Design review of a minibinder against a high-potential iron-sulfur protein

A tryptophan near the C-terminus was the only aromatic residue in the site studied on this gammaproteobacterial high-potential iron-sulfur protein. The site consisted mostly of loops, with a short helical stretch and many aliphatic side chains. The binder was an 80-residue, three-helix design. All structures and outcomes here were computed, not measured.

Target sequence: MHLSAAAVAGLVVVPSREAKSQDMPMLAESDPVAQSLKYTHDANAVDPASRANPAAEQNCSNCALIQGDEGATWRPCQIFPGKLVNNNGWCAVWAPKA

Starting binder: GQHEENLIKLRALMEILARLIRMFKRIKRASKKRRRRLVVALYKLMRILREGARELGARELMRRYLRFARRARRWIRRNQ

Structure prediction before any mutation:
């Protein structure tokens, strides 16, 4: 009986092609390289004394190593090839963007 | 255990050496202004690798690091 009215749902579920960086996995904080570099998804979780310039609010969005789209939450990073870092994250090799 | 944790740490440090090499290649191609900022990151990564290799007593990794560090510092000094 009557389930022929599903046409609208079919249009909504058409997959969109994703950018290359969106195909990569997110870097896990438990990743051994991430742990060695003290990476975290949330820069605010890092002791301010550990960030060399607390007044500048260091995070991945203003790091010299960040790649990818400035509007994306998860972005490629030069030091973690094949993985996405959180735009609001931080690690111990942070360097100022130009 | 402790043995397994040390092997995992060693593998991570070896991957960090590969990243040092890649970062140095990018530094050599960068403009002088961008180069100065990338060198900040390079030296921080070098310190982390050196300290980790020392903690583990990873002699071959330390030897590879020292060869890289001598080459990188020489190049940076000449191209400041």
């Amino acid at each position: 009986m009557h389930l022929s009215a599903a046409a609208v749902a079919g249009l909504v579920v058409v997959p969109s092609r994703e950018a290359k960086s969106q195909d990569m996995p997110m870097l896990a904080e438990s990743d051994p390289v991430a742990q060695s570099l003290k990476y975290t998804h949330d820069a605010n979780a890092v002791d301010p004394a550990s960030r060399a310039n607390p007044a500048a609010e260091q995070n991945c969005s203003n790091c010299a190593l960040i790649q990818g789209d400035e509007g994306a939450t998860w972005r490629p990073c030069q030091i973690f090839p094949g993985k996405l870092v959180n735009n609001n994250g931080w690690c111990a090799v942070w360097a100022p963007k130009a | 255990g402790q043995h397994e944790e040390n092997l995992i740490k060693l593998r991570a440090l070896m991957e960090i050496l590969a990243r040092l090499i890649r970062m140095f290649k990018r530094i050599k191609r960068a403009s002088k202004k961008r180069r100065r900022r990338l060198v900040v990151a390079l030296y921080k990564l070098m310190r982390i690798l050196r300290e980790g290799a020392r903690e583990l007593g990873a002699r071959e990794l330390m030897r590879r690091y020292l060869r890289f560090a001598r080459r990188a510092r020489r190049w940076i000094r000449r191209n400041q």

In the starting model, the binder's first helix lay along target Pro32, Val33, Leu37, Gln78, Ile79 and Pro81. Its second helix reached target Leu37, Leu65, Ile79 and the segment from Val93 to Ala98. Each round made substitutions in the incumbent, the best binder up to that point, and was judged against it.

Round 1 tested p.Ala12Val with p.Ile48Leu, and the predicted verdict was a loss. Binder Ala12 had rested on target Pro32 and Val33, and binder Ile48 on target Leu37. The variant could not be placed reliably. Both substitutions preserved hydrophobicity, so shape may have mattered, but neither could be blamed individually.

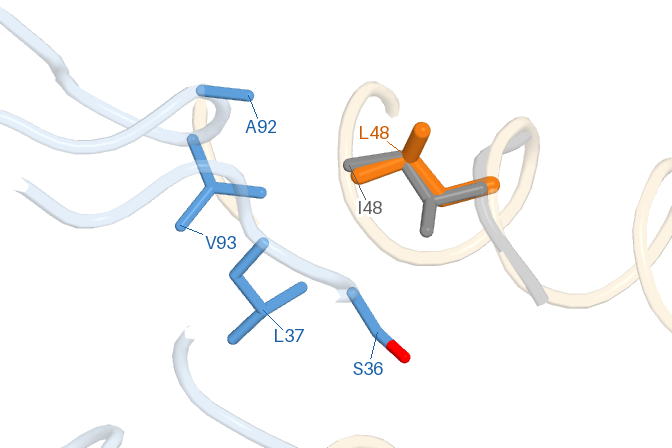
The p.Ile48Leu substitution beside target Ser36, Leu37, Ala92 and Val93, with the old side chain gray, the new one orange and target residues blue. Only one of the repeated predictions is pictured each time, with dashes for its possible hydrogen bonds; the description keeps to bonds found in a majority of the models.

Round 2 combined p.Arg37Gln and p.Leu45Trp, with a loss as the predicted consequence for complex formation. Binder Arg37 had hydrogen-bonded to the backbone of target Lys97 and touched Ala98, while binder Leu45 sat among target Leu37, Ile79 and Val93. No dependable complex emerged. Glutamine may have lacked the reach, or tryptophan the room.

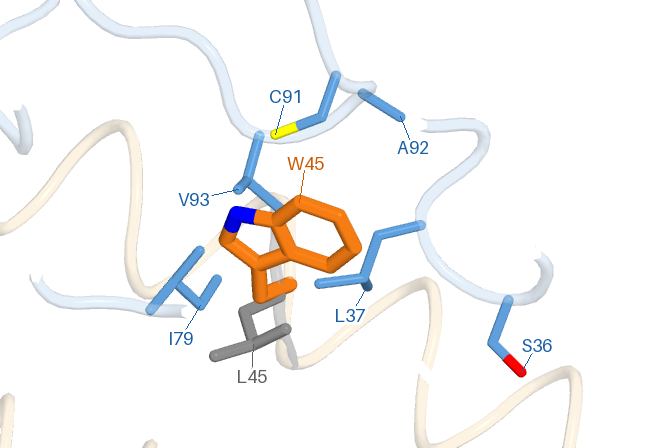
The p.Leu45Trp substitution, overlaid on the earlier pose, near target Leu37, Ile79 and Val93.

Following p.Lys28Gln and p.Arg34Glu in round 3, the binder was predicted to bind about as strongly as before, and the incumbent stayed. Binder position 28 had no regular target contact with either residue. Binder Arg34 had only grazed target Ala64 and Gln78, and glutamate gave this up at no evident cost.

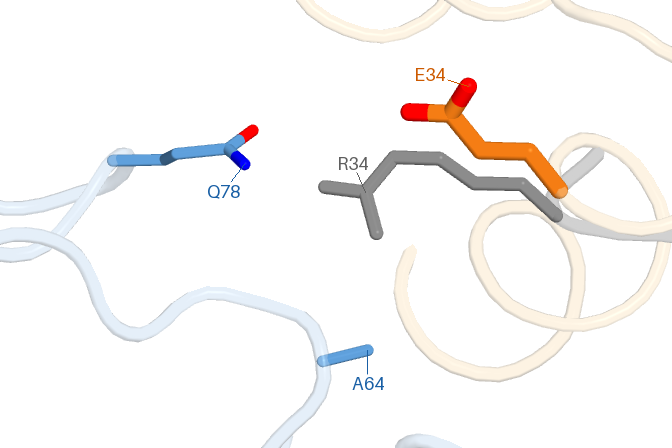
The p.Arg34Glu substitution near target Ala64 and Gln78.

When p.Ala12Tyr and p.Ala41Met were applied in round 4, binding was expected to weaken. Both binder alanines had touched the target, Ala12 at Pro32 and Val33, and Ala41 at Leu65. With both enlarged, the model settled on no trustworthy arrangement. Crowding was plausible, though the pair did not show where.

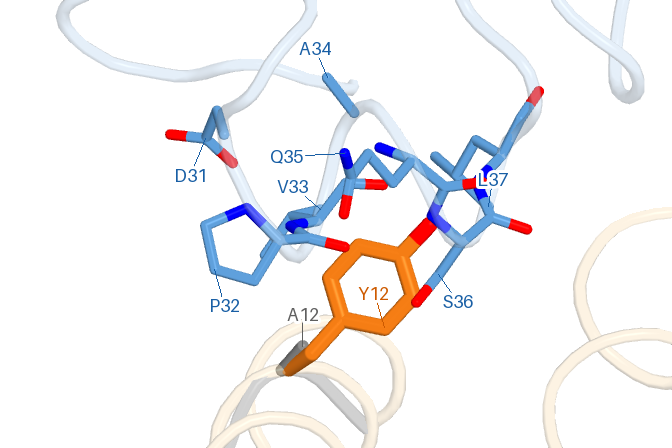
The p.Ala12Tyr substitution, overlaid on the earlier pose, near target Pro32, Val33 and Ser36.

All told, the p.Ala12Trp and p.Lys44Leu variant of round 5 was predicted to bind more weakly. Its position on the target was uncertain. Binder Lys44 had lain against target Val93 and donated a hydrogen bond to the backbone of Trp94, which a leucine side chain cannot do. The bulky indole introduced beside target Pro32 and Val33 was another possible cause.

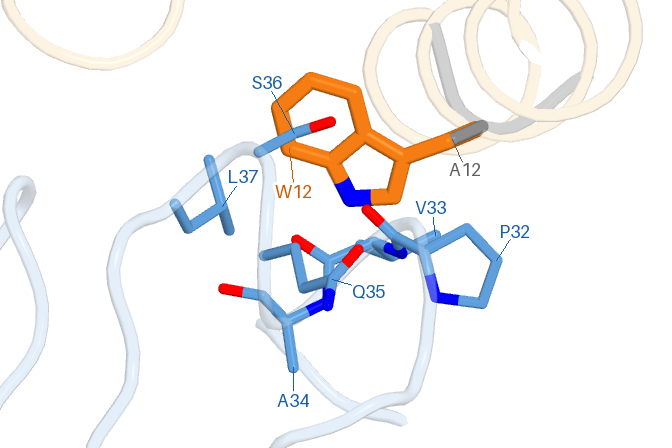
The p.Ala12Trp substitution, overlaid on the earlier pose, near target Pro32, Val33 and Leu37.

Against the incumbent, round 6's p.Ile8Val and p.Leu42Phe likely lost on binding. Binder Ile8 had touched target Pro32, whereas binder Leu42 had no lasting contact. The variant gave no credible binding mode. Valine may have fallen short of the proline, or phenylalanine may have disturbed the binder's own helices.

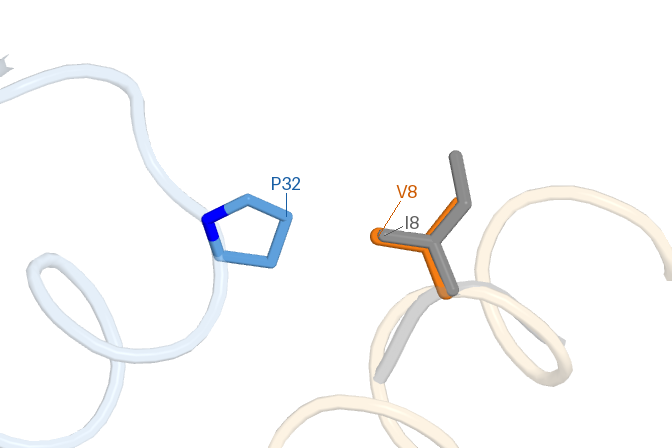
The p.Ile8Val substitution, overlaid on the earlier pose, beside target Pro32.

Round 7 assessed p.Arg19Gly with p.Arg22Lys, and the computed verdict was a loss. Binder Arg19 had stretched across target Val33, Ile79 and Pro81 and hydrogen-bonded to the Ile79 backbone, while binder Arg22 merely brushed Pro81. No reliable complex was found. Glycine was the likelier cause, since it removes the whole side chain and tends to destabilize helices.

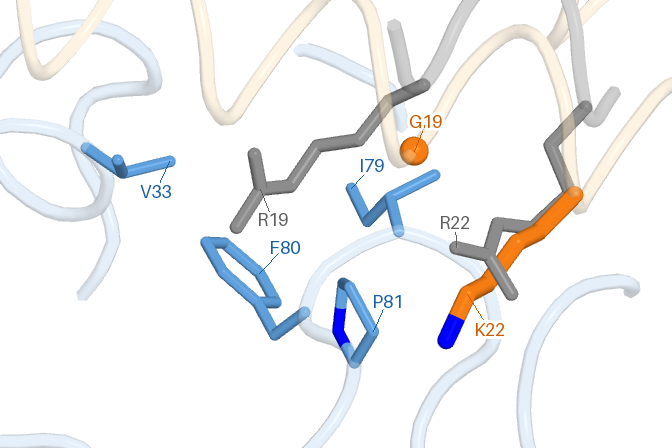
The p.Arg19Gly and p.Arg22Lys substitutions near target Val33, Ile79, Phe80 and Pro81.

For p.Arg19Ile and p.Arg73Ile in round 8, the predicted effect on complex formation was a gain, and both were carried forward. Binder Ile19 kept the contacts with target Ile79 and Pro81 but gave up Val33 and the hydrogen bond. Binder Met23 switched from target Leu65 to Ile79. Position 73, on the binder's third helix, stayed clear of the target. Together with the glycine result, this suggested that nonpolar bulk mattered more than charge at position 19, although that substitution was not isolated.

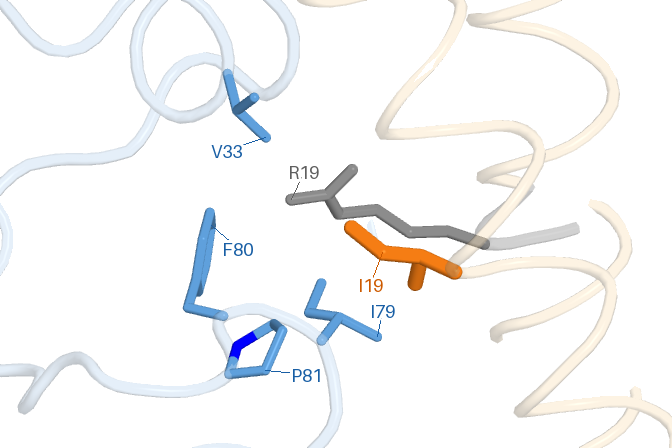
The p.Arg19Ile substitution near target Val33, Ile79, Phe80 and Pro81.

Following p.Asn6Asp and p.Ala12Tyr in round 9, the design was predicted to bind far more strongly and became the incumbent. Binder Tyr12 touched target Pro32 but not Val33, and binder Ile8 lost Pro32. Neither residue at position 6 engaged the target. An aromatic ring can stack well on proline, and aspartate near a helix's N-terminus can stabilize it, but the contacts did not account for so large a gain. They did show that tyrosine could fit, casting suspicion on Met41 in round 4.

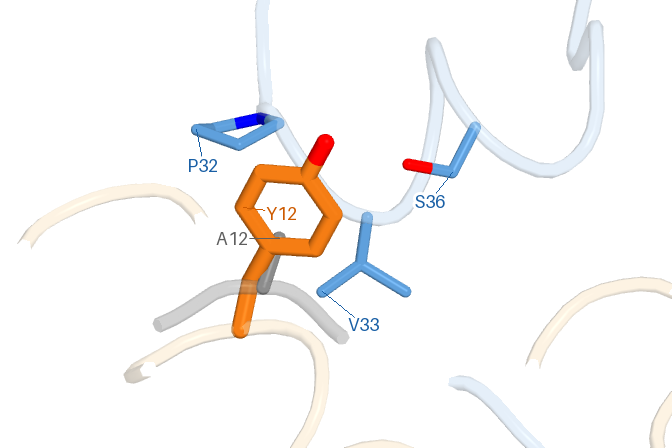
The p.Ala12Tyr substitution near target Pro32, Val33 and Ser36.

With p.Arg37Ile applied alone in round 10, binding was expected to weaken sharply. Binder Ile37 still touched target Lys97 and Ala98, but the hydrogen bond to the Lys97 backbone was gone. Nonpolar contact was apparently a poor replacement for a long, positively charged donor at the target's C-terminus, a reading consistent with the earlier glutamine variant.

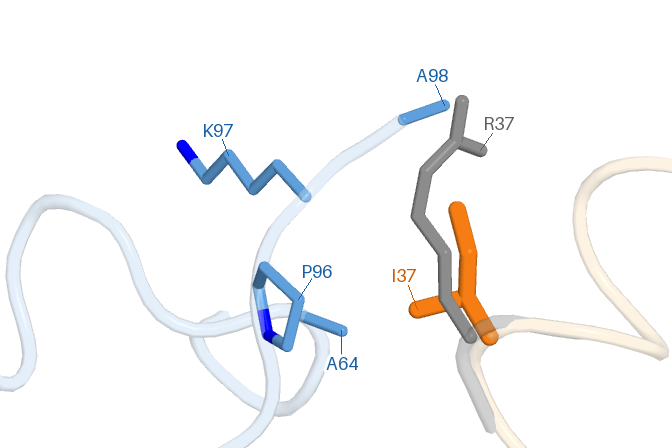
The p.Arg37Ile substitution near target Pro96, Lys97 and Ala98.

Overall, round 11's p.Glu15Arg and p.Arg26Gln variant was predicted to bind far more weakly. Binder Glu15 had leaned on target Val33, and binder Arg26 on target Gln78. The variant could not be positioned with confidence, leaving it unclear whether the charge reversal or the shorter side chain was responsible.

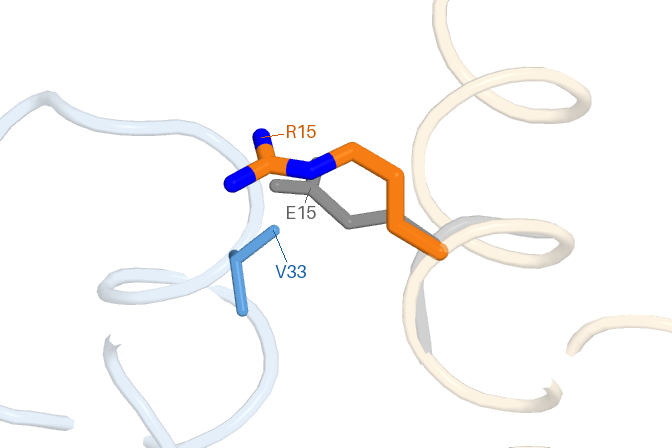
The p.Glu15Arg substitution, overlaid on the earlier pose, beside target Val33.

Compared with the incumbent, p.Tyr12Ala and p.Leu42Phe in round 12 likely lost on binding by a wide margin. Binder Ala12 again touched target Pro32 and Val33, binder Ile8 regained Pro32, and Phe42 made no persistent target contact. These contacts did not explain the drop. Phe42 had now appeared in two losing variants, which hinted at trouble within the binder.

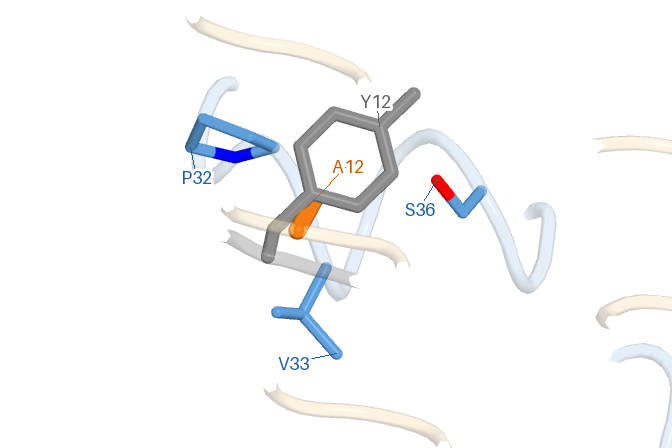
The p.Tyr12Ala substitution near target Pro32, Val33 and Ser36.

Round 13 tested p.Arg34Ala alone, and the predicted verdict was a large loss. Binder Arg34 had only skimmed target Ala64 and Gln78, yet without it the model gave no dependable complex. Such light contact did not explain the result. Glutamate had been tolerated in the starting design, so a long polar side chain may have sufficed, or the position may have grown more important since.

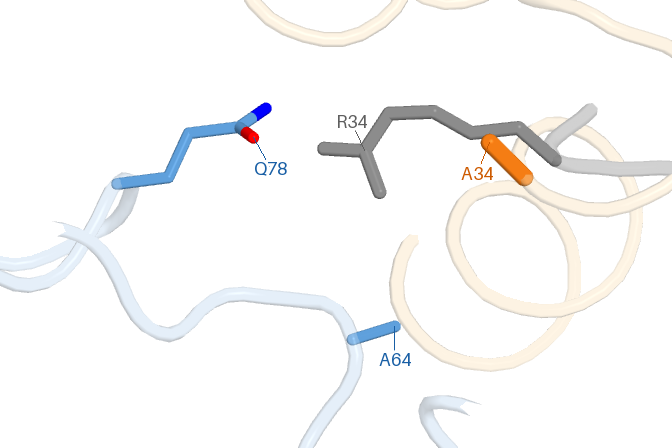
The p.Arg34Ala substitution, overlaid on the earlier pose, near target Ala64 and Gln78.

Round 14 introduced p.Gly52Asp alone, with a gain as the predicted consequence for the complex, and it was retained. Binder Gly52 had made no regular contact, whereas aspartate hydrogen-bonded to target Ser36. A carboxylate is a good partner for a serine hydroxyl. Replacing glycine may also have steadied the second helix.

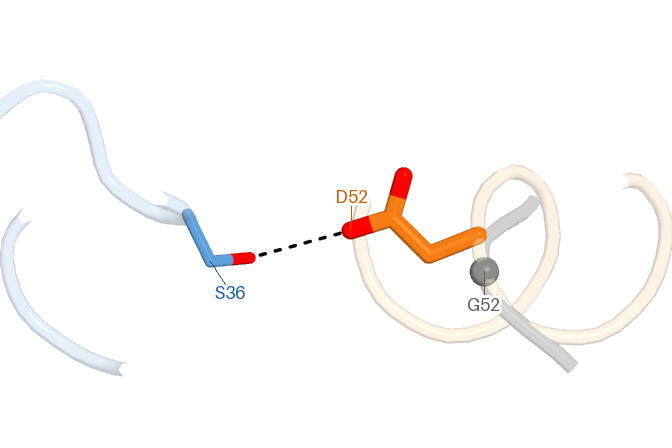
The p.Gly52Asp substitution beside target Ser36.

After p.Tyr12Ala and p.Tyr43Arg in round 15, the binder was predicted to bind more strongly, and both were kept. Binder Tyr12 had by then been touching target Pro32 and Ser36, while alanine touched Pro32 and Val33. Binder Ile8 regained Pro32, and Glu15 and Ile16 gained contact with Val33, suggesting that the first helix had settled closer. Position 43 did not engage the target with either residue. The credit could not be divided, but tyrosine at position 12 was evidently dispensable, which strengthened the case against Phe42.

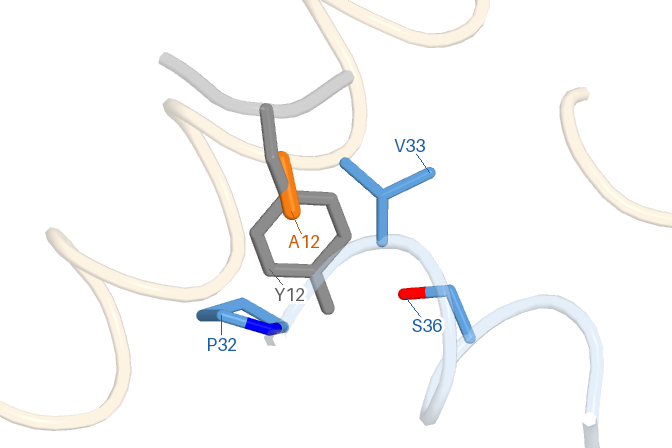
The p.Tyr12Ala substitution beside target Pro32, Val33 and Ser36.

When p.Ala12Val and p.Lys44Glu were made in round 16, binding was expected to weaken greatly. No convincing complex remained. Glutamate could not replace binder Lys44, which had lain on target Val93, as a donor to the Trp94 backbone. Valine, branched and less comfortable in a helix, may also have fitted poorly against target Pro32 and Val33. Each substitution echoed an earlier loss, but neither was isolated.

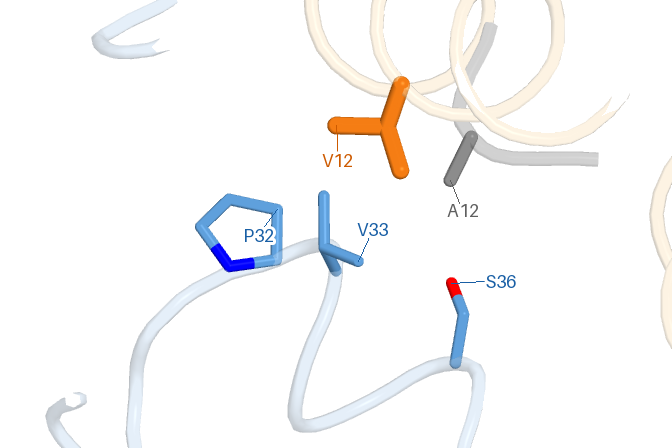
The p.Ala12Val substitution near target Pro32, Val33 and Ser36.

On balance, round 17's p.Arg11Gly and p.Ile73Glu variant was predicted to bind about the same, and it was not adopted. Neither binder position held a target contact before or after. The tolerance of glutamate at position 73 supported the inference that Ile19 had driven the gain in round 8.

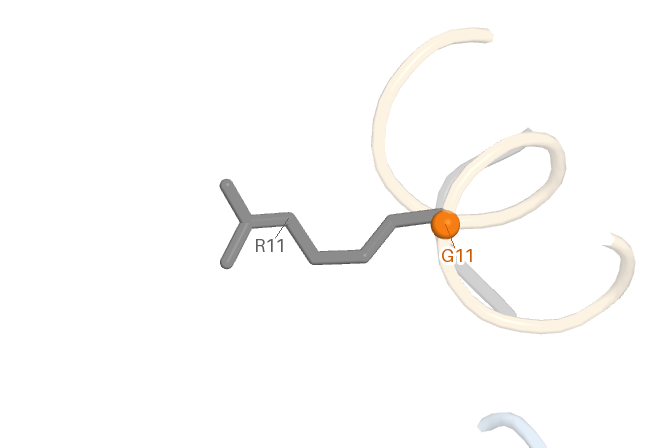
The p.Arg11Gly substitution, with no target residue near enough to be drawn.

Against the incumbent, p.Asp6Glu and p.Asp52Gln in round 18 likely tied on binding, so neither was kept. Binder position 6 stayed off the target. Binder Asp52 only grazed target Ser36 in the incumbent's model, while glutamine lay against it and hydrogen-bonded to both its side chain and backbone. The added bonding brought no evident advantage, perhaps because ordering a longer side chain carries a cost.

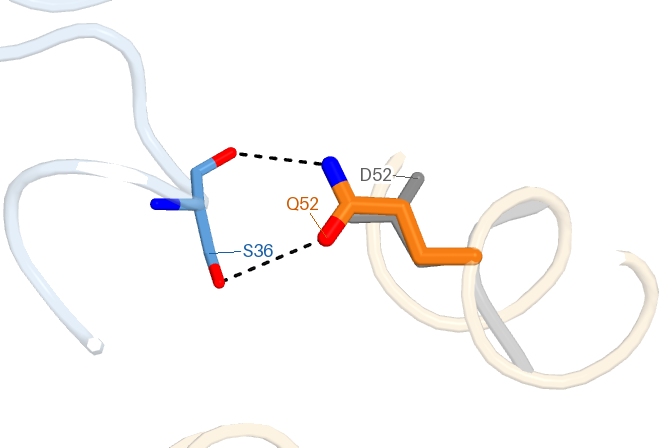
The p.Asp52Gln substitution beside target Ser36.

The best design overall came from round 15 and carried p.Asn6Asp, p.Arg19Ile, p.Tyr43Arg, p.Gly52Asp and p.Arg73Ile, with position 12 back at alanine. It was predicted to bind far better than the start, with a confidently modelled interface. In that model, binder Lys9 hydrogen-bonded to target Ser36, and binder Arg34 to the backbone of target Ala64.

Final binder: GQHEEDLIKLRALMEILAILIRMFKRIKRASKKRRRRLVVALRKLMRILREDARELGARELMRRYLRFARRAIRWIRRNQ

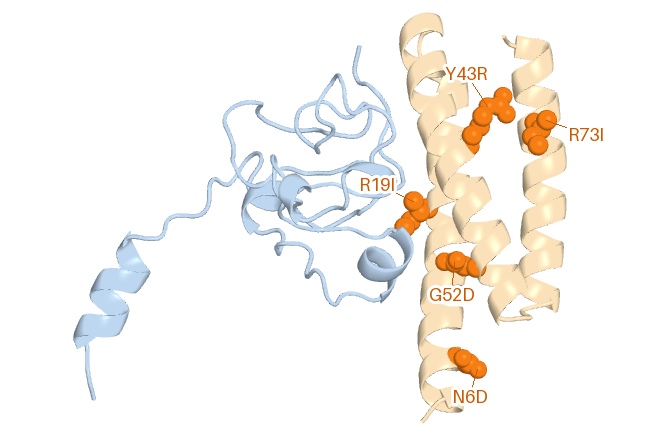
The final complex, with the target pale blue, the binder pale orange and side chains that differ from the start shown as orange spheres.

The predictions favored a largely nonpolar interface with polar anchors around it. On the binder's first helix, Ile8, Ala12, Glu15 and Ile16 covered target Pro32, Val33 and Leu37, while Ile19 and Met23 covered Ile79 and Pro81, and Arg26 met Gln78. Position 19 did best with a branched hydrophobe, and position 12 accepted alanine or tyrosine depending on the accompanying substitutions. On the second helix, the compact aliphatic residues Val40, Ala41, Leu45 and Ile48 met target Ala95, Leu65, Val93, Leu37 and Ala92. Long, positively charged donors were favored at binder positions 37 and 44, facing the backbone of target Lys97 and Trp94, along with arginine at 34 and aspartate or glutamine at 52, near target Ser36.

The clearest predicted penalties came from placing isoleucine at binder position 37 or alanine at 34. Evidence from paired substitutions, and therefore less certain, also argued against valine or tryptophan at 12, glycine at 19, phenylalanine at 42, loss of lysine at 44, and larger side chains at 41 or 45.